# A nanobody against the toxin RelE

## The target surface

The surface covered by this nanobody is mostly helical, with a short strand and connecting loops alongside, and it mixes hydrophobic, polar and charged side chains. It belongs to the addiction module toxin RelE from unclassified Candidatus Peregrinibacteria.

Target sequence: MVIFKFTKYAKRQFLKFENDIQLRITDKLKYLKSHPDIFSILVLMKDSRFTTHRLRVGSYRLILRLNVHKKNYIEFIVVKAGDRREVYK

Starting nanobody: QVQLQESGGGLVQAGGSLRLSCAASGNIDNILIMGWYRQAPGKERELVASISSNGIAKYADSVKGRFTISRDNAKNTVYLQMNSLKPEDTAVYYCAATQVSPDPGDPGGGYLQRYWGQGTQVTVSS

Backbone model:
Amino acid sequence: MVIFKFTKYAKRQFLKFENDIQLRITDKLKYLKSHPDIFSILVLMKDSRFTTHRLRVGSYRLILRLNVHKKNYIEFIVVKAGDRREVYK
Amino acid sequence: QVQLQESGGGLVQAGGSLRLSCAASGNIDNILIMGWYRQAPGKERELVASISSNGIAKYADSVKGRFTISRDNAKNTVYLQMNSLKPEDTAVYYCAATQVSPDPGDPGGGYLQRYWGQGTQVTVSS
Repeated sequence: MVIFKFTKYAKRQFLKFENDIQLRITDKLKYLKSHPDIFSILVLMKDSRFTTHRLRVGSYRLILRLNVHKKNYIEFIVVKAGDRREVYK
Repeated sequence: QVQLQESGGGLVQAGGSLRLSCAASGNIDNILIMGWYRQAPGKERELVASISSNGIAKYADSVKGRFTISRDNAKNTVYLQMNSLKPEDTAVYYCAATQVSPDPGDPGGGYLQRYWGQGTQVTVSS
């Protein structure tokens, strides 16, 4: 079971995206929930003080903090969302 | 939960027009975006058009200038006006909605939920 929770900040960023980007992100997260090896898709970020991954959706990125990793339960917190040129700032 | 009911599909000759409707019912609070997808036999489902709660519309390149999405908030219904139809537009058309649900542990945050209709057939003959 895989869960993606948006922080207040990440939700606010997501709501500003154009419709097609919102839908593509939504579809990608649904796909990941059913994927047999989600960590094969996510990119582990270097130089992070927390276990942090990124998810690519076209030119956009979601920055994910791994909050819970238990047997049969994985929970990510979406802490940022944005175009790849902006999201790392 | 949200239920979506499509209507308006059918058979039409090339160059013709159809109007699809999608009525949303149930717990319709915080629906962010509604849209239309289509799936032709042997192909993947693709986004055709979407409309935000604020009325901002977006279209796939293949339908721009021919299709118009609109929303009637009083009826909780979204429409797809399809003009200048081509045989390549033949598909099952699905209505979809994205809703944000509150997170009890973080009331400012949330979860995304996705709902689908059962589909309506559009067939464009040459």

All structures and binding changes here come from computation, and none has been observed in an experiment. Numbering runs sequentially along each chain and follows no antibody scheme. CDR1, CDR2 and CDR3 are the nanobody's binding loops.

Each variant makes one replacement in the nanobody and is compared with the baseline, the best design so far. The starting design, which has no reliable predicted pose, is the first baseline.

## The CDR3 loop

What happens when Gly110 is changed to Asp?

Prediction: The variant ranks lower, and the baseline stays. Asp adds charge and restricts a flexible backbone, but neither design has a dependable pose, so contacts cannot explain the result.

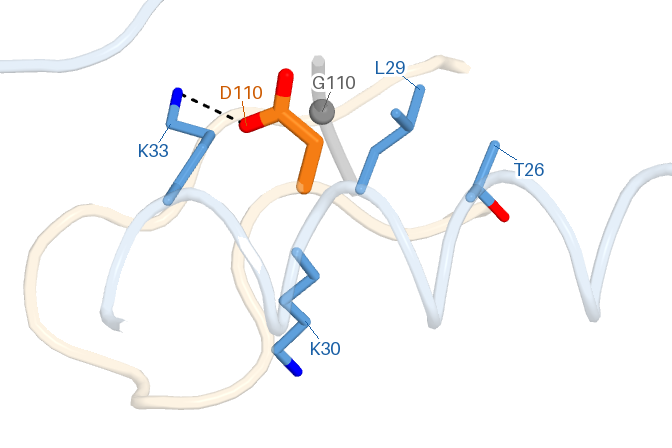
Gly110 to Asp near target Thr26, Leu29, Lys30 and Lys33, with the old binder laid onto the new pose; close-ups show the old side chain gray, the new one orange and target residues blue. Only one of the repeated predictions is pictured each time, with dashes for its possible hydrogen bonds; the discussion ignores those that don't recur across predictions.

How does Asp103 to Glu fare?

Prediction: It is expected to hurt binding and is dropped. Glu keeps the negative charge on a longer side chain. With both poses uncertain, the cause is unknown.

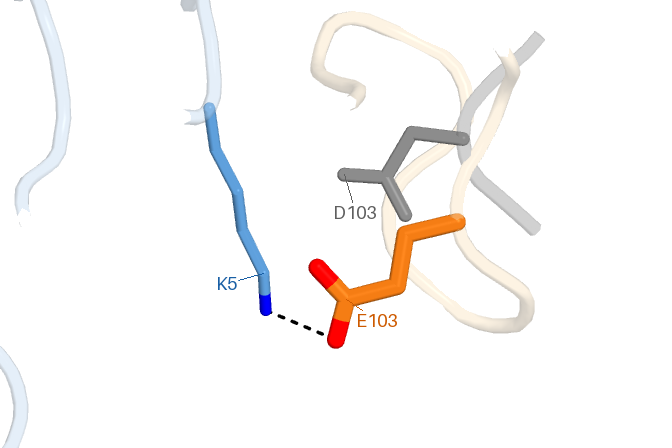
Asp103 to Glu, shown with target Lys5.

What is the effect of Gly109 to Asp?

Prediction: This variant ranks lower and is set aside. Losing glycine's flexibility could matter, though there is no trustworthy pose before or after against which to check that idea.

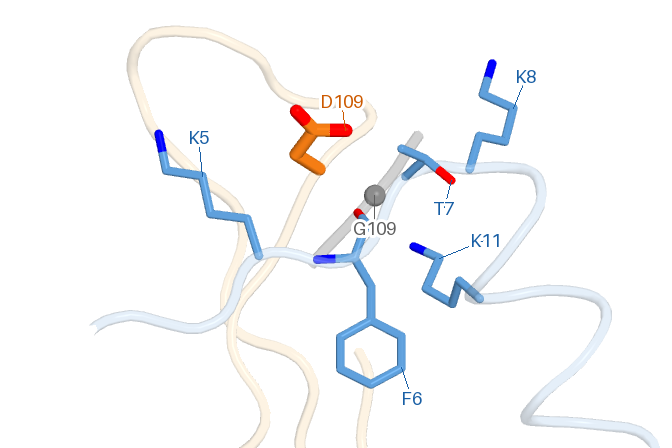
Gly109 to Asp near target Lys5, Phe6, Thr7, Lys8 and Lys11.

What does Thr98 to Val do?

Prediction: It is expected to help greatly and becomes the baseline. The complex now has a credible pose, with Val98 resting against target Thr26. Val has nearly the shape of Thr, with a methyl in place of the hydroxyl, so this spot probably favors a side chain that can be buried without a hydrogen-bond partner.

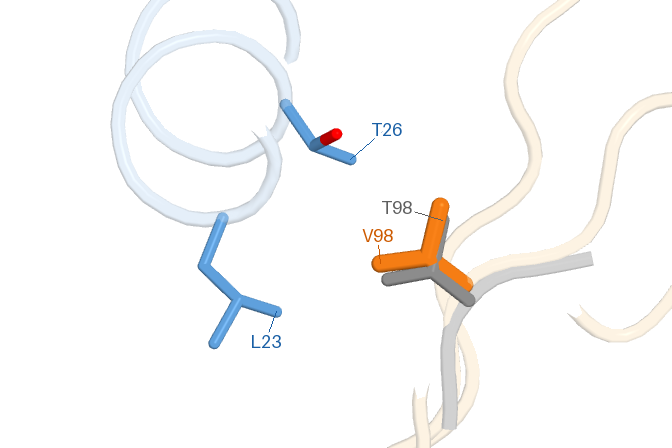
Thr98 to Val, shown with target Leu23 and Thr26.

How does Tyr111 to Asp compare?

Prediction: It ranks far lower, so Tyr stays. In the baseline, Tyr111 lies against target Ile3 and Lys5, while the variant has no reliable pose. A short, charged side chain is probably a poor substitute for a broad ring beside the target's strand.

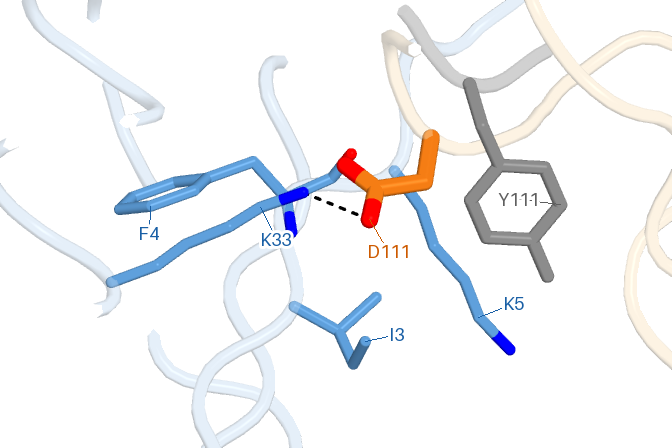
Tyr111 to Asp near target Ile3, Phe4, Lys5 and Lys33.

## CDR1 and the middle of CDR3

What follows from Ile33 to Leu in CDR1?

Prediction: A large loss of binding is expected, and Ile is retained. Ile33 fits against target Asn19, Gln22 and Leu23, but with Leu the pose becomes uncertain. The two residues are the same size, which points to shape: Ile branches at the beta carbon, next to the backbone, and Leu one carbon farther out.

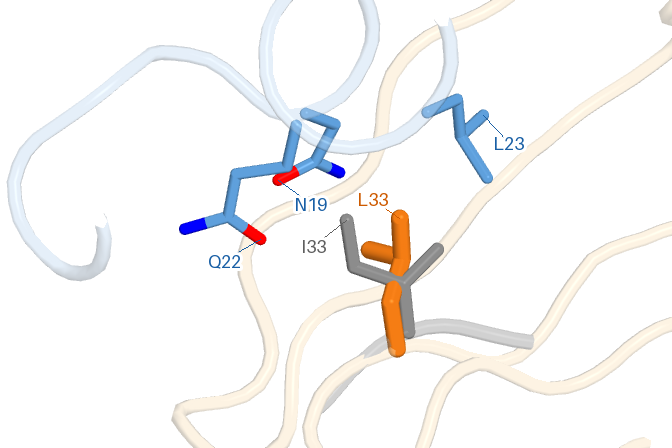
Ile33 to Leu, shown with target Asn19, Gln22 and Leu23.

What comes of Gly108 to Tyr in CDR3?

Prediction: The variant ranks far lower and is discarded. Gly108 only grazes target Lys8 and Lys11, and Tyr leaves the complex without a settled pose. This large ring may be hard for the loop to accommodate.

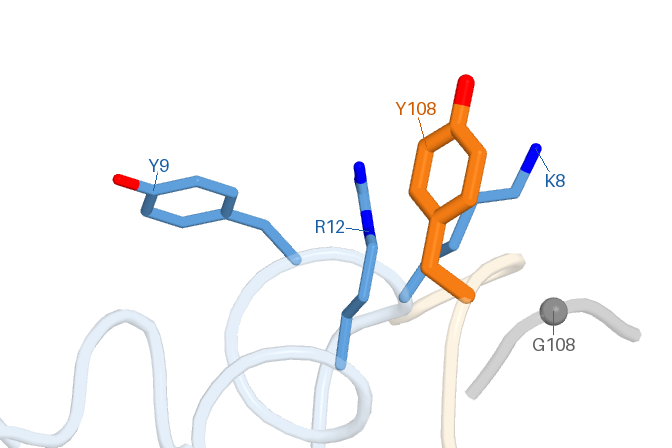
Gly108 to Tyr near target Lys8, Tyr9 and Arg12, with the variant laid onto the earlier design's pose.

What about Asp106 to Gly in CDR3?

Prediction: It is expected to hurt badly, and the baseline stands. Asp106 makes only glancing contact with target Phe6, Thr7 and Lys8, yet the pose is unreliable without it. Those contacts hardly explain the loss. Asp may steady the loop or complement the nearby positive charge.

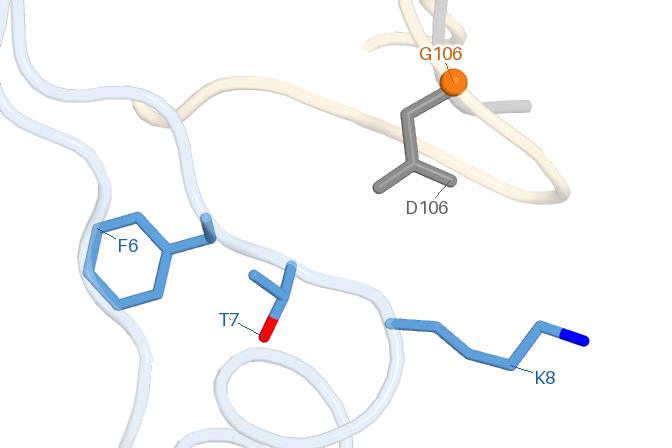
Asp106 to Gly near target Phe6, Thr7 and Lys8, with the variant laid onto the earlier design's pose.

How does Leu32 to Asn in CDR1 change things?

Prediction: The variant ranks higher and takes over as the baseline. Leu32 leans on target Phe14 and Leu15, whereas Asn32 hydrogen-bonds to target Gln22.

In CDR3, Val98 gains contact with target Leu23 and the Arg114 backbone bonds to target Lys30, while Leu112 leaves target Thr26. The benefit may come from both the amide pairing and this reseating of the binder.

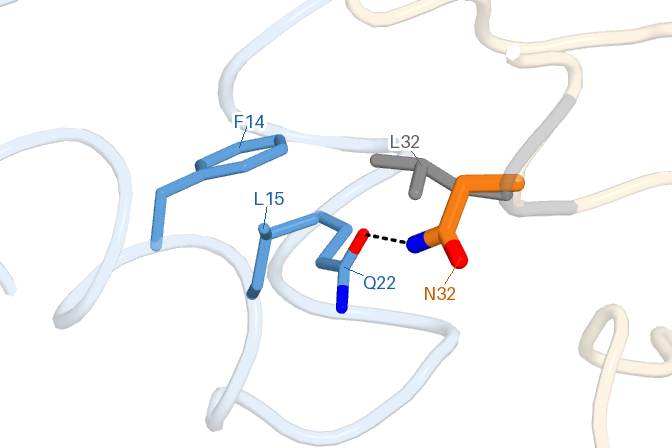
Leu32 to Asn, shown with target Phe14, Leu15 and Gln22.

With Asn32 in place, what does Gly108 to Tyr do?

Prediction: It ranks far lower, and Gly stays. Tyr108 presses against target Lys8, which Gly only brushes. Binder Asp103 gains packing and a salt bridge with target Lys5, and Asn32 touches target Leu15. However, binder Arg114 loses its packing and backbone hydrogen bond with target Lys30, so the ring may win local contact at the expense of the fit elsewhere.

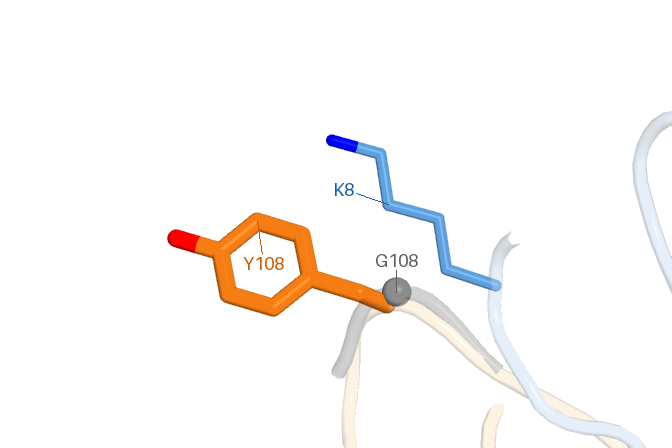
Gly108 to Tyr, shown with target Lys8.

What happens with Ile33 to Val in CDR1?

Prediction: It is expected to help and is carried into the baseline. Val33 still meets target Asn19, Gln22 and Leu23. Binder Leu112 regains target Thr26 and forms a backbone hydrogen bond to target Lys33, while Arg114 bonds to the backbone of target Leu23.

Binder Lys58 stops touching target Asn19, and Arg114 loses a salt bridge with target Asp27. Val keeps the beta branch with one carbon fewer, which may let the surfaces settle together better.

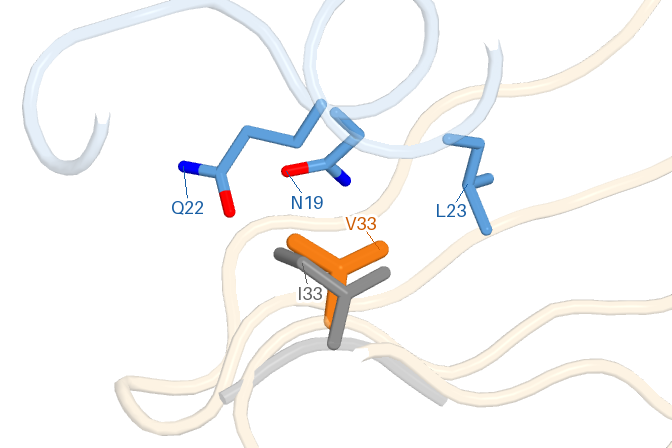
Ile33 to Val, shown with target Asn19, Gln22 and Leu23.

How does Leu112 to Ile in CDR3 fare?

Prediction: It ranks about level, so the baseline keeps Leu. Both side chains cover target Phe6 and Phe14. Ile gives up the contact with target Thr26 and the backbone bond to target Lys33, but binder Gln113 bonds to that lysine instead. This aromatic patch appears to accept either shape.

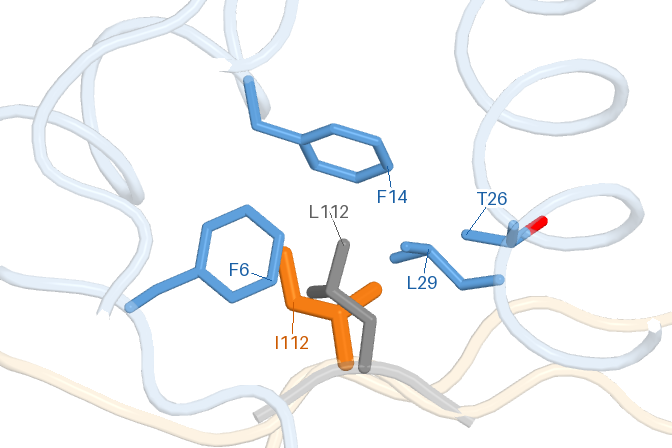
Leu112 to Ile near target Phe6, Phe14, Thr26 and Leu29.

## The CDR2 edge

What is the effect of Ser50 to Tyr?

Prediction: It is expected to hurt greatly and is dropped. Ser50 sits against target Asn19 and hydrogen-bonds to it, while the variant has no dependable pose. Tyr also carries a hydroxyl, but its ring probably needs more room than this close contact allows.

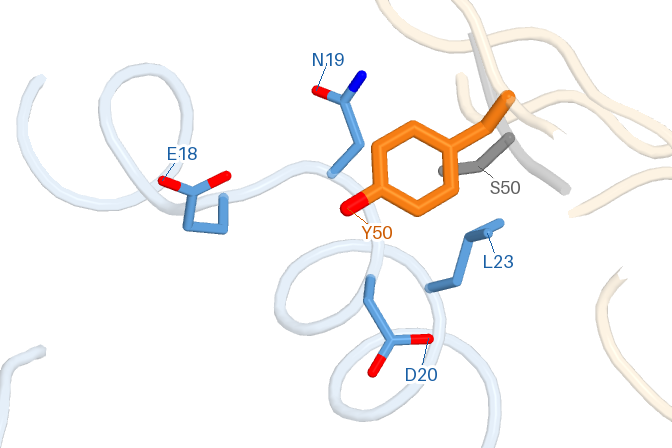
Ser50 to Tyr near target Glu18, Asn19, Asp20 and Leu23.

What does Lys58 to Phe do?

Prediction: The variant ranks far lower, and Lys remains. Its salt bridge with target Glu18 gives way to a nonpolar ring against target Asp20, likely a poor trade on an acidic patch.

Other contacts shift too. Binder Val100 leaves target Leu15, Arg114 stops packing against target Leu23, and Leu112 loses its backbone bond to target Lys33. The gains, including a salt bridge from Arg114 to target Asp27, evidently do not compensate.

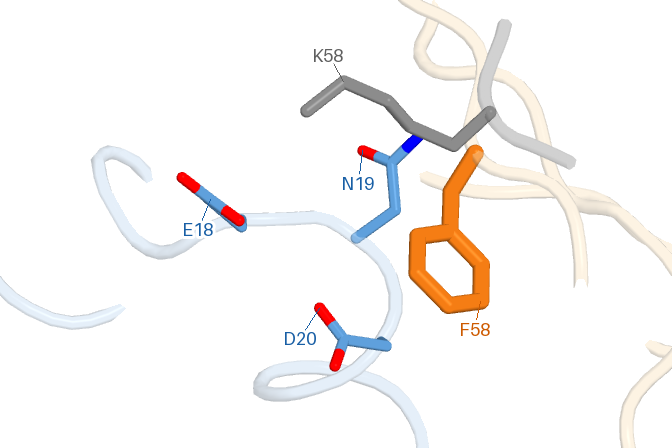
Lys58 to Phe, shown with target Glu18, Asn19 and Asp20.

## CDR3 and CDR1 against the helical face

How does Gly108 to His compare?

Prediction: Little change in binding is expected, and Gly is kept. His108 rests on target Lys8, as Tyr does, but without disturbing other contacts. Its smaller ring may be easier to fit, although the baseline also differs now. Touching that lysine brings no evident benefit.

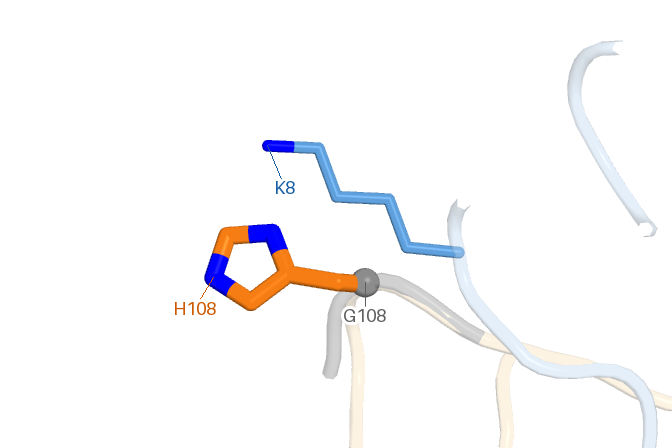
Gly108 to His, shown with target Lys8.

What comes of Arg114 to Gly?

Prediction: It ranks lower, leaving the baseline unchanged. Arg114 stretches across target Leu23, Thr26, Asp27 and Lys30, hydrogen-bonding to Thr26 and the Leu23 backbone. Gly keeps only the bond from its own backbone to target Lys30, and binder Leu112 moves from target Thr26 to Leu29. Both the length and the polar tip of Arg appear useful along this helix.

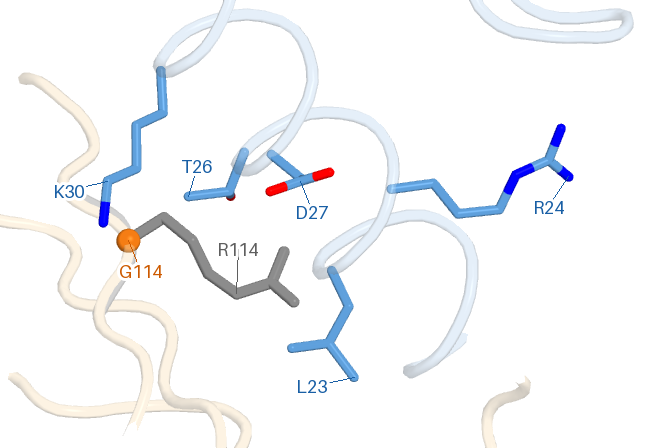
Arg114 to Gly near target Leu23, Arg24, Thr26, Asp27 and Lys30.

What about Val98 to Ile?

Prediction: This replacement is expected to hurt, so Val stays. Val98 touches target Phe14, Leu23 and Thr26, and Ile trades Phe14 for Gln22. Binder Val100 also loses target Leu15, and Leu112 its backbone bond to target Lys33. Together with the Thr result, this suggests a site that favors a side chain both nonpolar and compact.

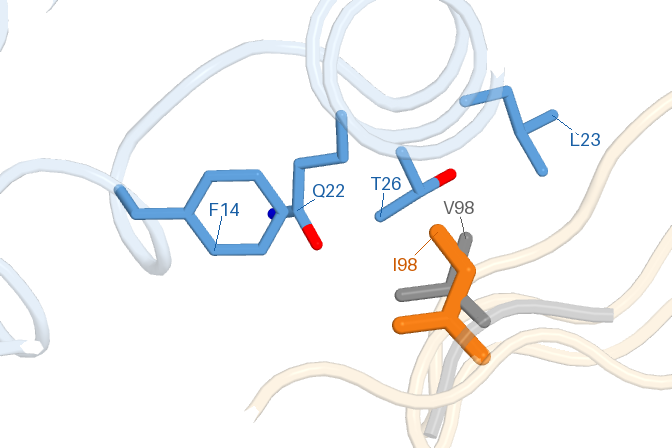
Val98 to Ile, shown with target Phe14, Gln22, Leu23 and Thr26.

What follows from Gly110 to Ala?

Prediction: The ranking is essentially unchanged, and the baseline keeps Gly. Both residues form a backbone-to-backbone hydrogen bond with target Phe6. Ala adds contact with target Lys11, while binder Gly109 loses its backbone bond to that lysine, so the changes may cancel. A methyl seems tolerable here, whereas the larger, charged Asp ranks lower in the starting design.

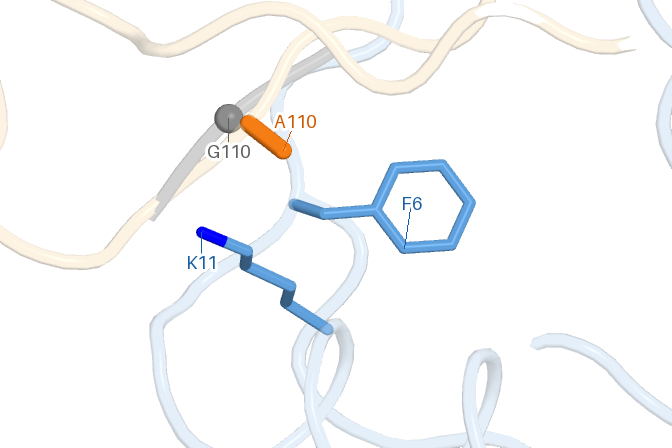
Gly110 to Ala, shown with target Phe6 and Lys11.

How does Val33 to Leu fare?

Prediction: It ranks far lower and is not adopted. Leu33 keeps target Asn19 and Leu23 but misses Gln22. Binder Val98 loses target Phe14 and Leu23, and framework Leu47 loses target Asp20, despite gains such as the Arg114 salt bridge with target Asp27. Leu trails both Ile and Val here, supporting a preference for beta branching.

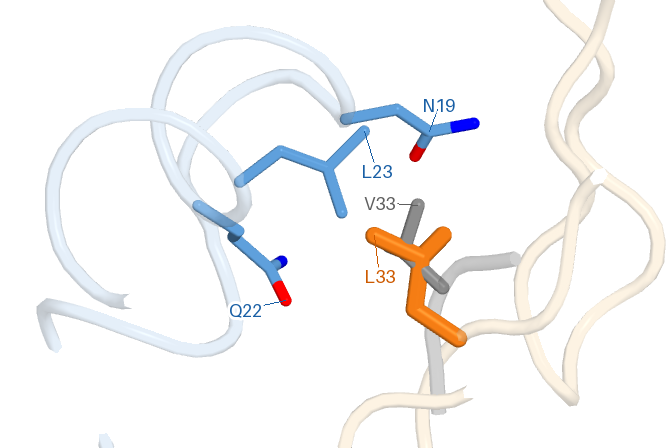
Val33 to Leu, shown with target Asn19, Gln22 and Leu23.

## The whole interface

The best design combines Thr98 to Val, Leu32 to Asn and Ile33 to Val. It ranks far higher than the start and has a well-defined predicted interface.

Final nanobody: QVQLQESGGGLVQAGGSLRLSCAASGNIDNINVMGWYRQAPGKERELVASISSNGIAKYADSVKGRFTISRDNAKNTVYLQMNSLKPEDTAVYYCAAVQVSPDPGDPGGGYLQRYWGQGTQVTVSS

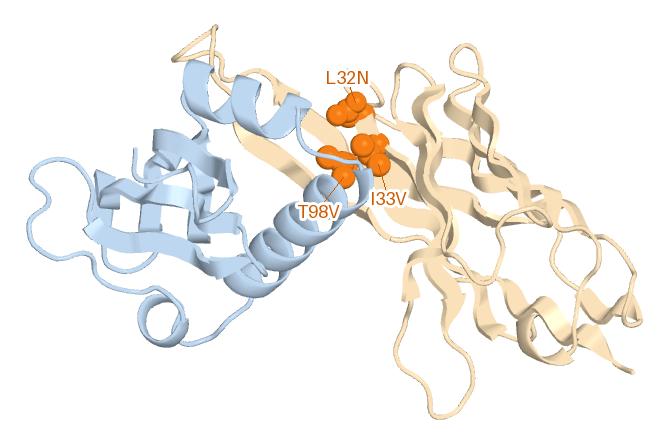
The whole final complex, with the target pale blue, the binder pale orange and side chains that differ from the start as orange spheres.

## What this target wants

At the center, the predictions favor compact, nonpolar, beta-branched side chains: binder Val33 against target Asn19, Gln22 and Leu23, and Val98 against target Phe14, Leu23 and Thr26. Binder position 112 takes Leu or Ile over target Phe6 and Phe14. Val100 and framework Tyr37, Leu47 and Trp116 also make modelled contacts, but are never varied.

Around this center, they favor matched polar partners: binder Asn32 for target Gln22, a small Ser50 for target Asn19, Lys58 for target Glu18, and a long Arg114 along the helix. In CDR3, Gly or Ala suits position 110, whose backbone pairs with target Phe6. Asp106 and Tyr111 appear worth keeping, although neither is among the final design's main contacts.

The predictions argue against Leu at binder position 33, Thr or Ile at 98, Tyr at 50 or 108, Phe at 58, and stripping the side chain from 106 or 114. Asp at 111 is also disfavored, as are Glu at 103 and Asp at 109 or 110, though those three rest on uncertain poses. Several variants gain a salt bridge and still rank far lower, so judge each new contact alongside what the rest of the interface loses.